Side-chain swaps in a nanobody directed at an N-acetyltransferase

Target, an N-acetyltransferase from Intestinibaculum porci: MSPMELLRINKHNQDYAFFNALNQEAFPDEERWDLHHALHYPIPADVMGIYDAGKPVGLYMALSNEKAVYVCYLAIHKDLRGHGYGSKALKCICEHYQGKQICLDLEKQDPKADNAHQRKIRKEFYLHNGFYETHYSMNFWDLSFELLCFDAHFDADLFRELCVYLTTDEIDPHIIWEG

Starting nanobody, numbered sequentially along the chain: QVQLQESGGGLVQAGGSLRLSCAASGGTFSRYNVAWFRQAPGKAREFAAGIDLTGGYTDYEDSVKGRFTISRDNAKNTMYLQMNSLKPEDTAVYYCAAVSFPFTSLRGLLKRAKYWGKGTQVTVSS

Here is the predicted structure of the unmutated complex.
Amino acid sequence: MSPMELLRINKHNQDYAFFNALNQEAFPDEERWDLHHALHYPIPADVMGIYDAGKPVGLYMALSNEKAVYVCYLAIHKDLRGHGYGSKALKCICEHYQGKQICLDLEKQDPKADNAHQRKIRKEFYLHNGFYETHYSMNFWDLSFELLCFDAHFDADLFRELCVYLTTDEIDPHIIWEG
Amino acid sequence: QVQLQESGGGLVQAGGSLRLSCAASGGTFSRYNVAWFRQAPGKAREFAAGIDLTGGYTDYEDSVKGRFTISRDNAKNTMYLQMNSLKPEDTAVYYCAAVSFPFTSLRGLLKRAKYWGKGTQVTVSS
């Protein structure tokens, strides 16, 4: 079985319109990193198309350095969800960054949230794919997100190094031990 | 912190033109995604046009496409909205908004912008 491929997106990619539409469908306005913006923003971001058998099926965006990766966005095309593409893509991504600490953030579980069911399903997906609870959160403004890590030991300082790229006049993420 | 000041509003006949300006002070304007929002009487504040920090990506509400043009001049710390072929429906208070945060779209500044101007009135008479 051929593995999935990860290809860097640029504005000349024949599938650019597919990735742009997917990004707009998958992420709400207030949380979406616009594709054009992500491709030109001066931080170390991997903006990647996910392909299966030569056809685009998804995208992801990550911040990385020599030691660590923060997968900020991962989306599979809506018509392909529930068919195992997410797990295959995640396996491919984790293999791509082998040797680095691989982390992501999730909305905290909140039974009062309108999307409470989706939050539960999303977390279970990562837990079934080799991620585990770090018991750390990333906090900024009035928002708080739990951090998951793939496989090996989580080093909060490695994640804090990536947060430097997120720090602005308005945003200063704090990584907090939750116990 | 960044302070934003709109100008260029006023009364204009339908079919006319206005140019709005949003001048920024107290910060480095080139690090900000910026957008214009508008609020008609009794209605919610809504996206009109936005431009990213590079100037290379713009977004427009469908009802203003082809009539409005957003631009920025980072040397003058100013964003502009050229408004042509104005209609009575364009009557609103126009606000500029800014944020230095990459993980939001231009439309998302409605919820994520930290800095807002006080607004400038645009009135289009029939």
């Amino acid at each position: 079985m051929s593995p999935m491929e990860l290809l860097r997106i640029n504005k000349h990619n024949q599938d650019y319109a597919f990735f742009n539409a997917l990004n707009q469908e998958a992420f709400p306005d207030e949380e979406r990193w616009d594709l054009h913006h992500a491709l030109h923003y001066p931080i170390p971001a991997d903006v990647m198309g996910i392909y299966d058998a030569g056809k685009p099926v998804g995208l992801y965006m990550a911040l990385s350095n020599e030691k660590a990766v923060y997968v900020c966005y991962l989306a599979i095309h809506k018509d392909l969800r529930g068919h195992g593409y997410g797990s295959k893509a995640l396996k491919c991504i984790c293999e791509h960054y082998q040797g680095k600490q691989i982390c992501l953030d999730l909305e905290k579980q909140d039974p009062k949230a309108d999307n409470a069911h989706q939050r539960k399903i999303r977390k279970e997906f990562y837990l079934h794919n080799g991620f585990y609870e770090t018991h750390y959160s990333m906090n900024f403004w009035d928002l708080s997100f739990e951090l998951l890590c793939f496989d090996a030991h989580f080093d909060a300082d490695l994640f804090r190094e990536l947060c430097v790229y997120l720090t602005t006049d308005e945003i200063d993420p704090h990584i907090i031990w939750e116990g | 912190q960044v302070q934003l000041q709109e100008s260029g509003g006023g009364l204009v006949q339908a079919g006319g033109s206005l140019r709005l300006s949003c001048a920024a002070s107290g910060g480095t304007f080139s690090r900000y995604n910026v957008a214009w929002f508008r609020q008609a009487p009794g209605k919610a504040r809504e996206f009109a046009a936005g431009i990213d920090l590079t100037g290379g990506y713009t977004d427009y509400e469908d009802s203003v496409k082809g009539r409005f043009t957003i631009s920025r001049d980072n040397a003058k710390n100013t964003m502009y909205l050229q408004m042509n072929s104005l209609k009575p429906e364009d009557t609103a208070v126009y606000y500029c908004a800014a944020v230095s945060f990459p993980f939001t779209s231009l439309r998302g500044l409605l919820k994520r912008a930290k800095y807002w101007g006080k607004g400038t009135q645009v009135t289009v008479s029939s």

All structures and binding effects described here are predicted by computation, and none has been measured.

1. The swap p.Val99Ser alters a CDR3 residue that rests against the target's Glu170. Computed binding goes up, and the mutant becomes the working design. Ser99 hydrogen-bonds to Glu170, while the binder's Ser100 and Tyr115 gain hydrogen bonds to the target's Asp169. Offering a hydroxyl to this acidic loop is the likely benefit.

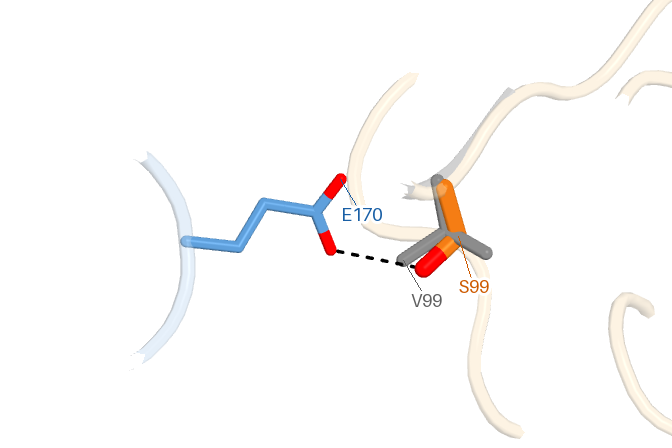
The p.Val99Ser swap beside target Glu170, with the old side chain gray, the new one orange and target residues blue. The close-ups each come from a single predicted structure, whose polar contacts are dashed; some don't hold up in repeat predictions, and the text doesn't count them.

2. This mutant combines p.Asp52Ser in CDR2 with p.Lys111Tyr in CDR3. Asp52 only grazes the target's His36 and His37, whereas Lys111 forms a salt bridge with its Glu30. The pair is strongly disfavored by the calculation and is dropped. No reliable bound arrangement emerges. Losing the salt bridge is a plausible cause, but the effects of the two swaps cannot be separated.

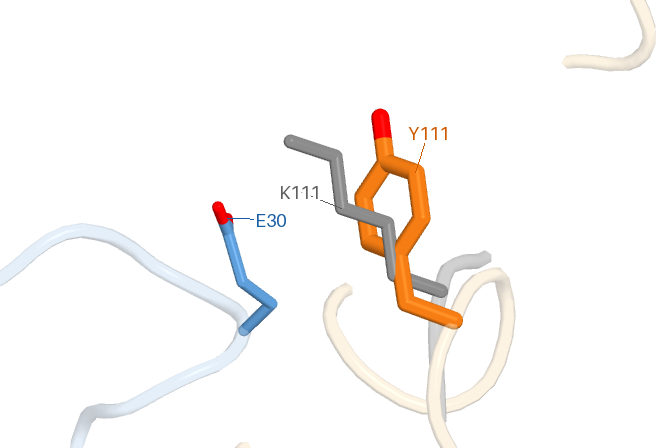
The p.Lys111Tyr swap with target Glu30.

3. In CDR3, p.Ser105Tyr replaces a serine that hydrogen-bonds to the main chain of the target's Asp29 and Arg32. The mutant is predicted to bind much worse, so serine stays. Tyrosine lies against target Asp29, Arg32 and Asp34 and keeps the main-chain bond to Arg32, but the bonds to Asp29 disappear, including that from the binder's Thr104. The larger side chain probably prevents the two loops from fitting closely.

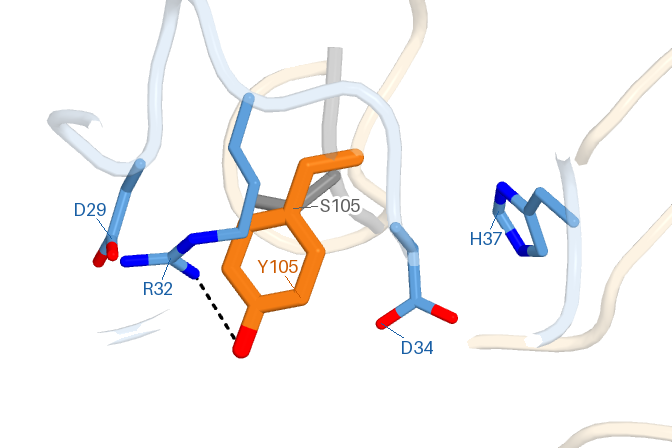
The p.Ser105Tyr swap with target Asp29, Arg32, Asp34 and His37.

4. The CDR2 swap p.Leu53Lys changes a leucine in contact with the target's Tyr41 and Pro42. The result is a poorer predicted binder and is set aside. Lysine still reaches Tyr41, but loses Pro42 and gains no salt bridge. These rings seem better served by a nonpolar neighbor than by an unpaired charge.

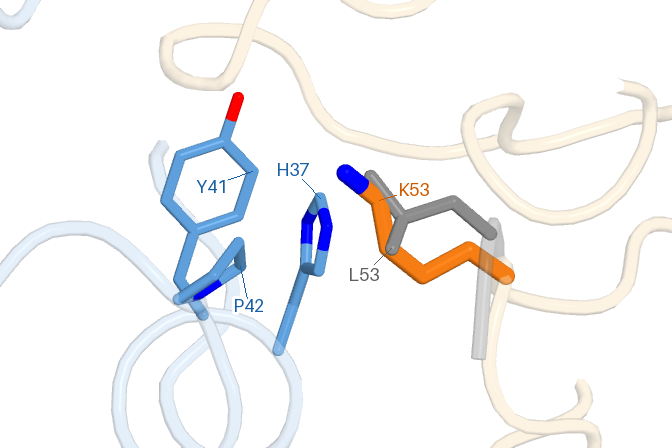
The p.Leu53Lys swap with target His37, Tyr41 and Pro42.

5. With p.Ser100Arg, arginine replaces a CDR3 serine that hydrogen-bonds to the target's Thr168, Asp169 and Glu170. Computed binding goes down, and the working design is unchanged. Arg100 forms a salt bridge with Asp169, and its backbone bonds to target Tyr41 and Glu170, but the serine's side-chain hydrogen bonds are gone. A charge pair on a long, flexible side chain apparently does not repay their loss.

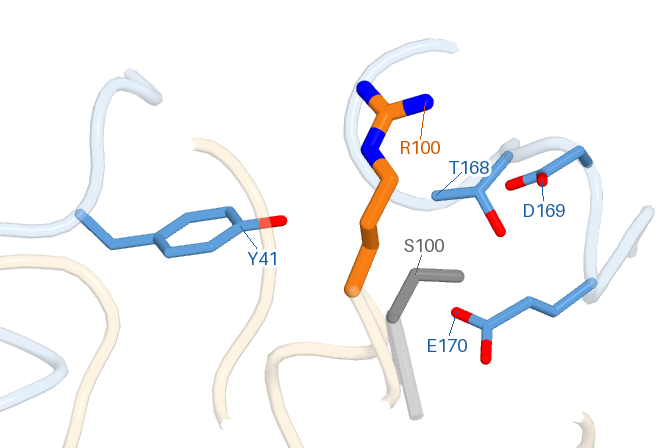
The p.Ser100Arg swap with target Tyr41, Thr168, Asp169 and Glu170.

6. The swap p.Ser105Gln acts on the serine bonded to the backbone of target Asp29 and Arg32. The calculation disfavors it heavily, and it is discarded. The complex cannot be modelled with confidence, so no new contacts can be assigned. Since glutamine is polar but longer than serine, hydrogen-bonding ability alone appears insufficient here.

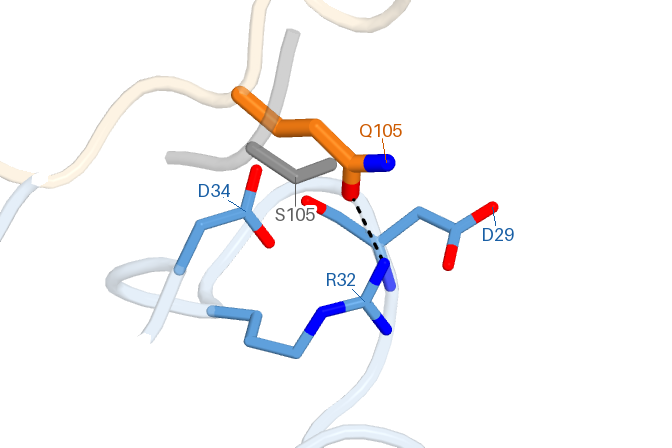
The p.Ser105Gln swap with target Asp29, Arg32 and Asp34.

7. A charge reversal in CDR3, p.Arg112Asp, replaces an arginine that bonds to the backbone of target Glu30 and leans on target Trp141. This mutant is predicted to bind worse and is not kept. Aspartate still touches Glu30, but loses both the hydrogen bond and the tryptophan contact. Its shorter reach, and a negative charge beside a glutamate, probably both count against it.

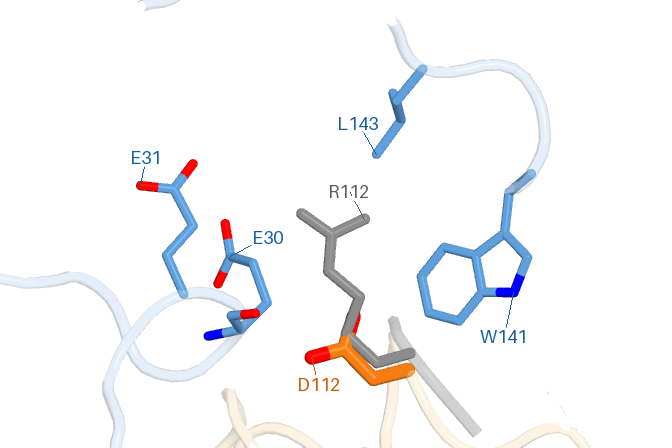
The p.Arg112Asp swap with target Glu30, Glu31, Trp141 and Leu143.

8. Here p.Asn33Gln in CDR1 accompanies p.Thr104Ile in CDR3. Asn33 scarcely reaches the target's His37, and Thr104 bonds to the backbone of its Asp29 and Arg32. Computed binding goes up sharply, and both swaps enter the working design. Gln33 lies against His37 and hydrogen-bonds to it. Ile104 gives up the Asp29 bond, keeps the main-chain bond to Arg32 and meets target Trp141. In CDR2, the binder's Leu53 shifts from target Tyr41 to His37, and its Thr54 gains target His40. Longer reach at 33 and added nonpolar contact at 104 may both help, though neither can be credited alone.

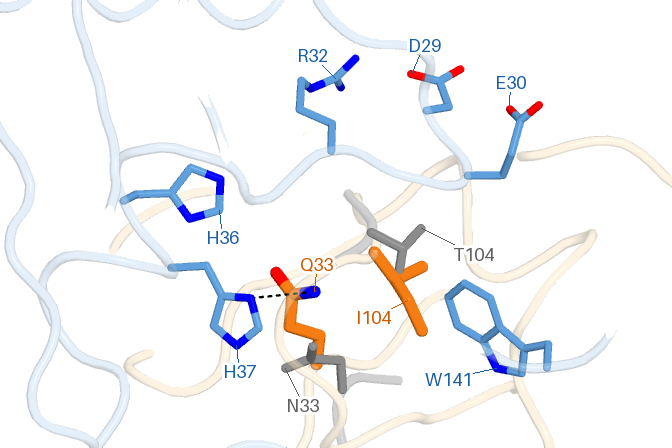
The p.Thr104Ile and p.Asn33Gln swaps with target Asp29, Glu30, Arg32, His36, His37 and Trp141.

9. The swap p.Ser105Arg is made where serine nestles against target Asp29 and Arg32 and bonds to their backbone. The mutant is a far poorer predicted binder, and serine is retained. Its position on the target is too uncertain to interpret. Although acidic target residues lie nearby, arginine is probably too large for such a close approach.

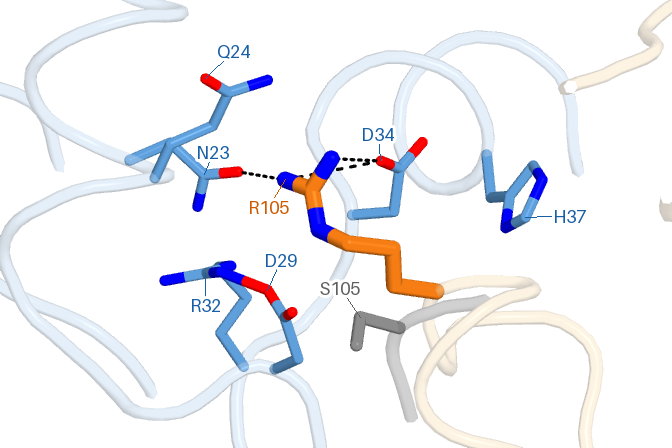
The p.Ser105Arg swap with target Asp29, Arg32, Asp34 and His37.

10. This mutant pairs p.Leu53Asn with p.Ile104Asp. Leu53 rests on the target's His37, while Ile104 touches its Trp141 and shares a main-chain bond with its Arg32. Computed binding goes down steeply, and neither swap is kept. Asn53 hardly meets His37, and Asp104 loses Trp141, its backbone now bonding to target Asp34. Lost nonpolar contact and an added carboxylate near an acidic loop are both plausible causes, but their shares are unknown.

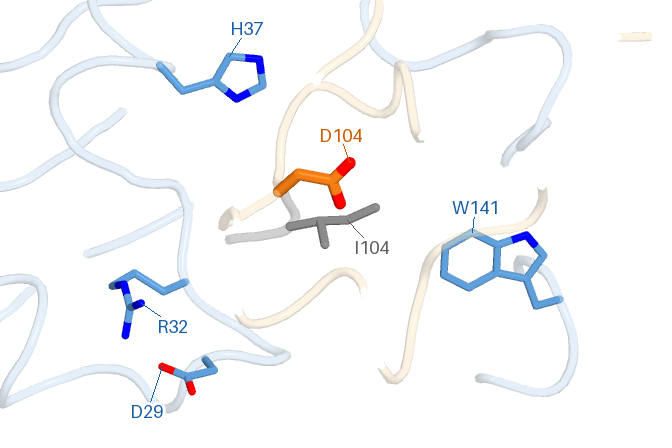
The p.Ile104Asp swap with target Asp29, Arg32, His37 and Trp141.

11. In CDR3, p.Phe101Ala removes a ring that touches the target's Phe140, Trp141, Leu166, Ile171 and Pro173. The mutant is predicted to bind better and becomes the working design. Ala101 keeps only Ile171, but the binder's Pro102 now also reaches Ile171, its Phe103 gains target Tyr70, and its Thr54 gains target His36. Some hydrogen bonds are lost elsewhere. The rigid ring may have hindered the seating of its neighbors, a cost that its own extensive contacts would not reveal.

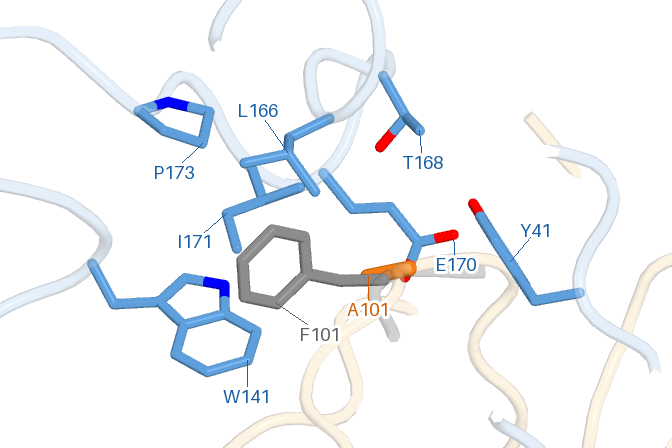
The p.Phe101Ala swap with target Tyr41, Trp141, Leu166, Ile171 and Pro173.

12. The neighboring swap p.Pro102Met replaces a proline set among the target's Trp33, Tyr41, Leu166 and Ile171. It is disfavored by the calculation, so proline remains. Methionine trades Ile171 for target Leu63, keeps the other contacts and adds a backbone hydrogen bond to Tyr41. These contacts do not readily explain the decline; proline may help by restricting the shape of CDR3.

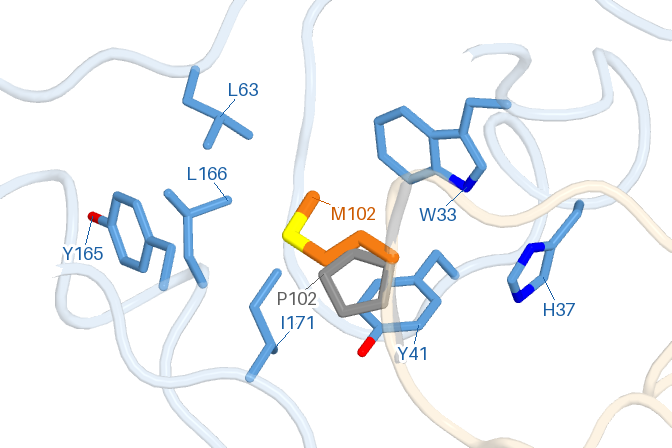
The p.Pro102Met swap with target Trp33, Tyr41, Leu63, Leu166 and Ile171.

13. The swap p.Ala101Met lengthens a side chain that touches only target Ile171. Computed binding is essentially unchanged, and the working design keeps alanine. Methionine adds contacts with target Trp141 and Glu170, but the binder's Pro102 loses Ile171, its Lys111 loses a salt bridge to target Asp142, and its Arg112 loses target Leu143. Gains and losses seem to cancel, suggesting that a flexible side chain fits here without offering an advantage.

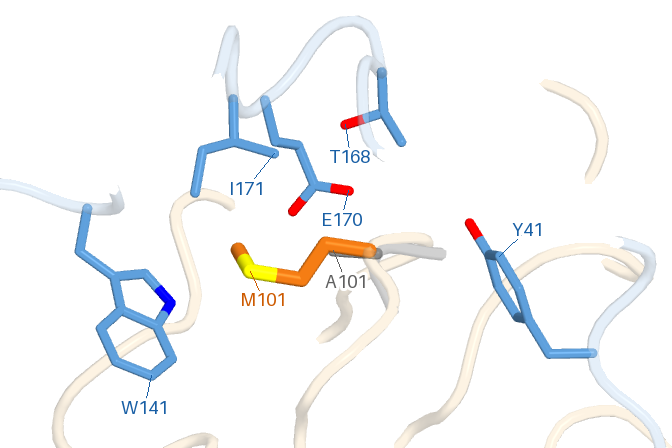
The p.Ala101Met swap with target Trp141, Glu170 and Ile171.

14. With p.Ser105Asn, a small amide replaces the hydroxyl of the serine bonded to the backbone of target Asp29 and Arg32. The mutant is predicted to bind worse and is left behind. Asparagine still bonds to both backbones and touches target Asp34, but the main-chain pairing with Arg32 is lost. The binder's Phe103, Arg107 and Lys111 also lose contact with target Tyr70, Asp29 and Glu30, respectively. Even modest extra bulk seems to displace the loop.

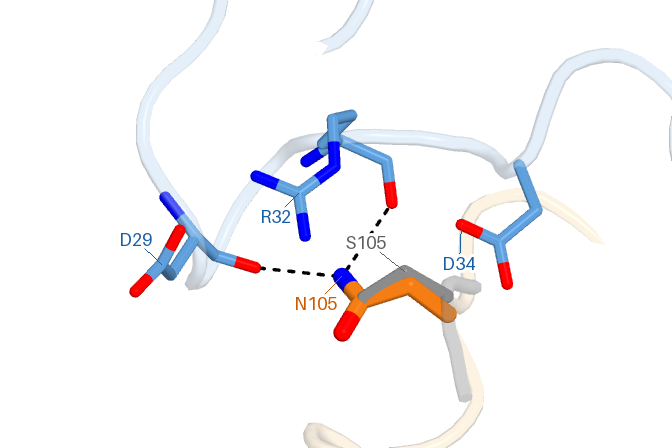
The p.Ser105Asn swap with target Asp29, Arg32 and Asp34.

15. The swap p.Ser105Tyr recurs, now in the design carrying Gln33, Ala101 and Ile104, where serine still bonds to target Asp29 and Arg32. Computed binding goes down, and serine stays. Tyrosine touches both residues but hydrogen-bonds to neither, and the same neighboring contacts vanish as with asparagine. The penalty is milder than in mutant 3, yet it again points to limited room.

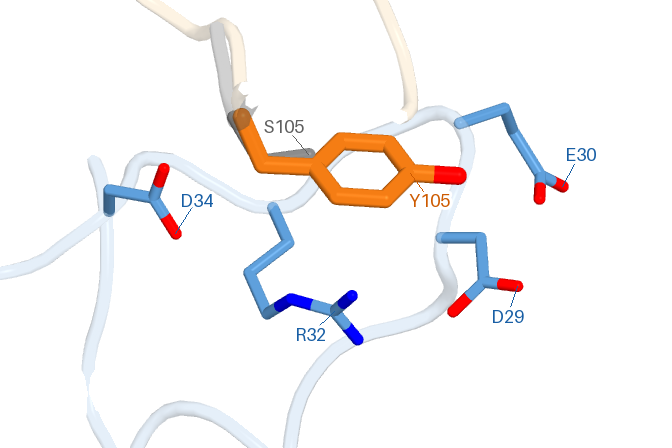
The p.Ser105Tyr swap with target Asp29, Glu30, Arg32 and Asp34.

16. In CDR3, p.Gly108Asp adds a side chain to a residue that only brushes the target's Asp29 and Glu30. The calculation strongly disfavors the mutant, which is dropped. Aspartate makes just as little contact, and the binder's Lys111 no longer lies against Glu30. So small a change in contacts hardly explains the result. Repulsion from the acidic pair, or loss of a backbone conformation that suits glycine, could be responsible.

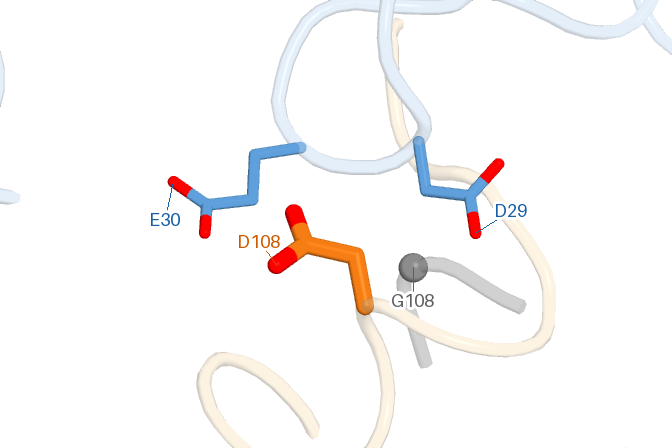
The p.Gly108Asp swap with target Asp29 and Glu30.

17. The CDR3 swap p.Phe103Arg replaces a ring surrounded by the target's Trp33, Tyr70, Cys72, Tyr73, Phe140, Trp141 and Leu166. The mutant is predicted to bind about as well, and phenylalanine is kept. Arginine preserves the contacts with Trp33, Tyr73, Phe140 and Leu166, and hydrogen-bonds to Tyr70 and Tyr73. Its long stem and flat, charged tip can lie against aromatic rings, and the new bonds probably offset the packing it loses.

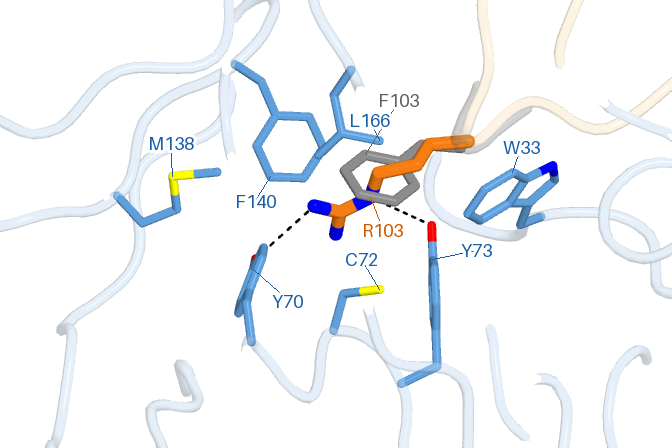
The p.Phe103Arg swap with target Trp33, Tyr70, Cys72, Tyr73, Phe140 and Leu166.

18. This mutant joins p.Gln33Thr with p.Ser99Ile, replacing residues that hydrogen-bond to target His37 and Glu170, respectively. Computed binding holds roughly level, and the working design stands. Thr33 keeps a bond to His37, while Ile99 lies against target Trp141 and Glu170. The binder's Ser100 loses its bonds to Glu170, but its Tyr32 and Tyr115 gain bonds to that residue. The interface seems able to compensate, although opposing effects of the two swaps cannot be excluded.

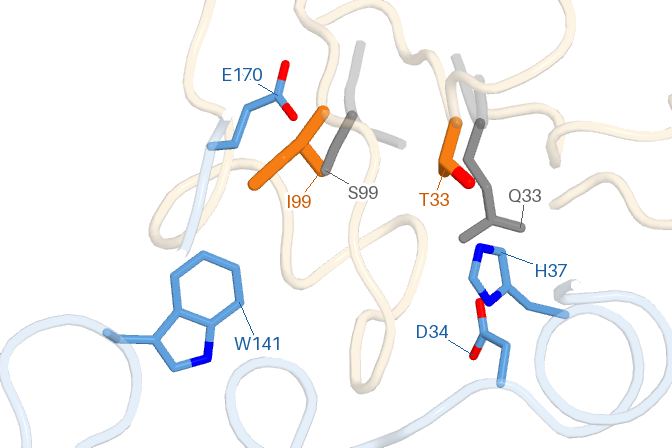
The p.Ser99Ile and p.Gln33Thr swaps with target Asp34, His37, Trp141 and Glu170.

The best design overall is mutant 11, which carries p.Asn33Gln, p.Val99Ser, p.Phe101Ala and p.Thr104Ile. It is a far better predicted binder than the starting nanobody, and its interface is modelled with confidence.

Final sequence: QVQLQESGGGLVQAGGSLRLSCAASGGTFSRYQVAWFRQAPGKAREFAAGIDLTGGYTDYEDSVKGRFTISRDNAKNTMYLQMNSLKPEDTAVYYCAASSAPFISLRGLLKRAKYWGKGTQVTVSS

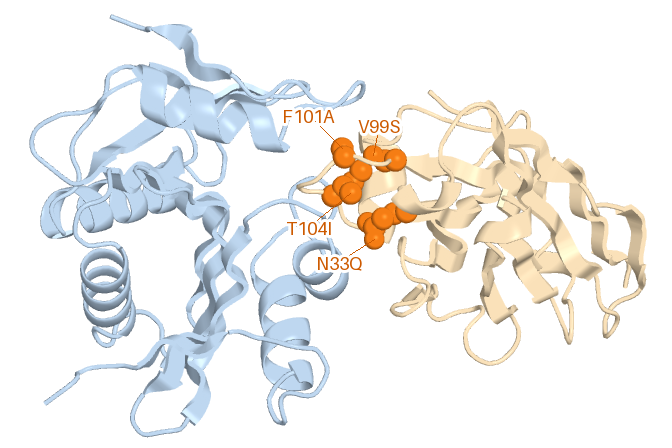
The whole final complex, with the target pale blue, the binder pale orange and the side chains that differ from the start as orange spheres.

The predictions favor a binder whose CDR3 reaches into the target's aromatic and nonpolar surface around Trp33, Tyr41, Tyr73, Phe140 and Leu166. Binder position 102 suits proline, and 103 suits a large side chain, either phenylalanine or arginine. At 101, alanine is preferred to phenylalanine, and methionine is tolerated.

Along the target's loop from Asp29 to Asp34, the calculation favors close backbone pairing, with serine at binder position 105 preferred to every larger residue tried. It also favors keeping Gly108 and Arg112, and probably Lys111, near the target's acidic Glu30. Beside target Glu170, serine suits binder positions 99 and 100, though isoleucine at 99 is tolerated together with Thr33. Target His37, in a helix, is met by a hydrogen-bonding side chain at binder position 33 and by leucine at 53. Gln33 and Ile104 are supported as a pair.

The changes to avoid, on these predictions, are added bulk at binder position 105, aspartate at 108 or 112 and possibly 104, lysine at 53, arginine at 100 and methionine in place of Pro102.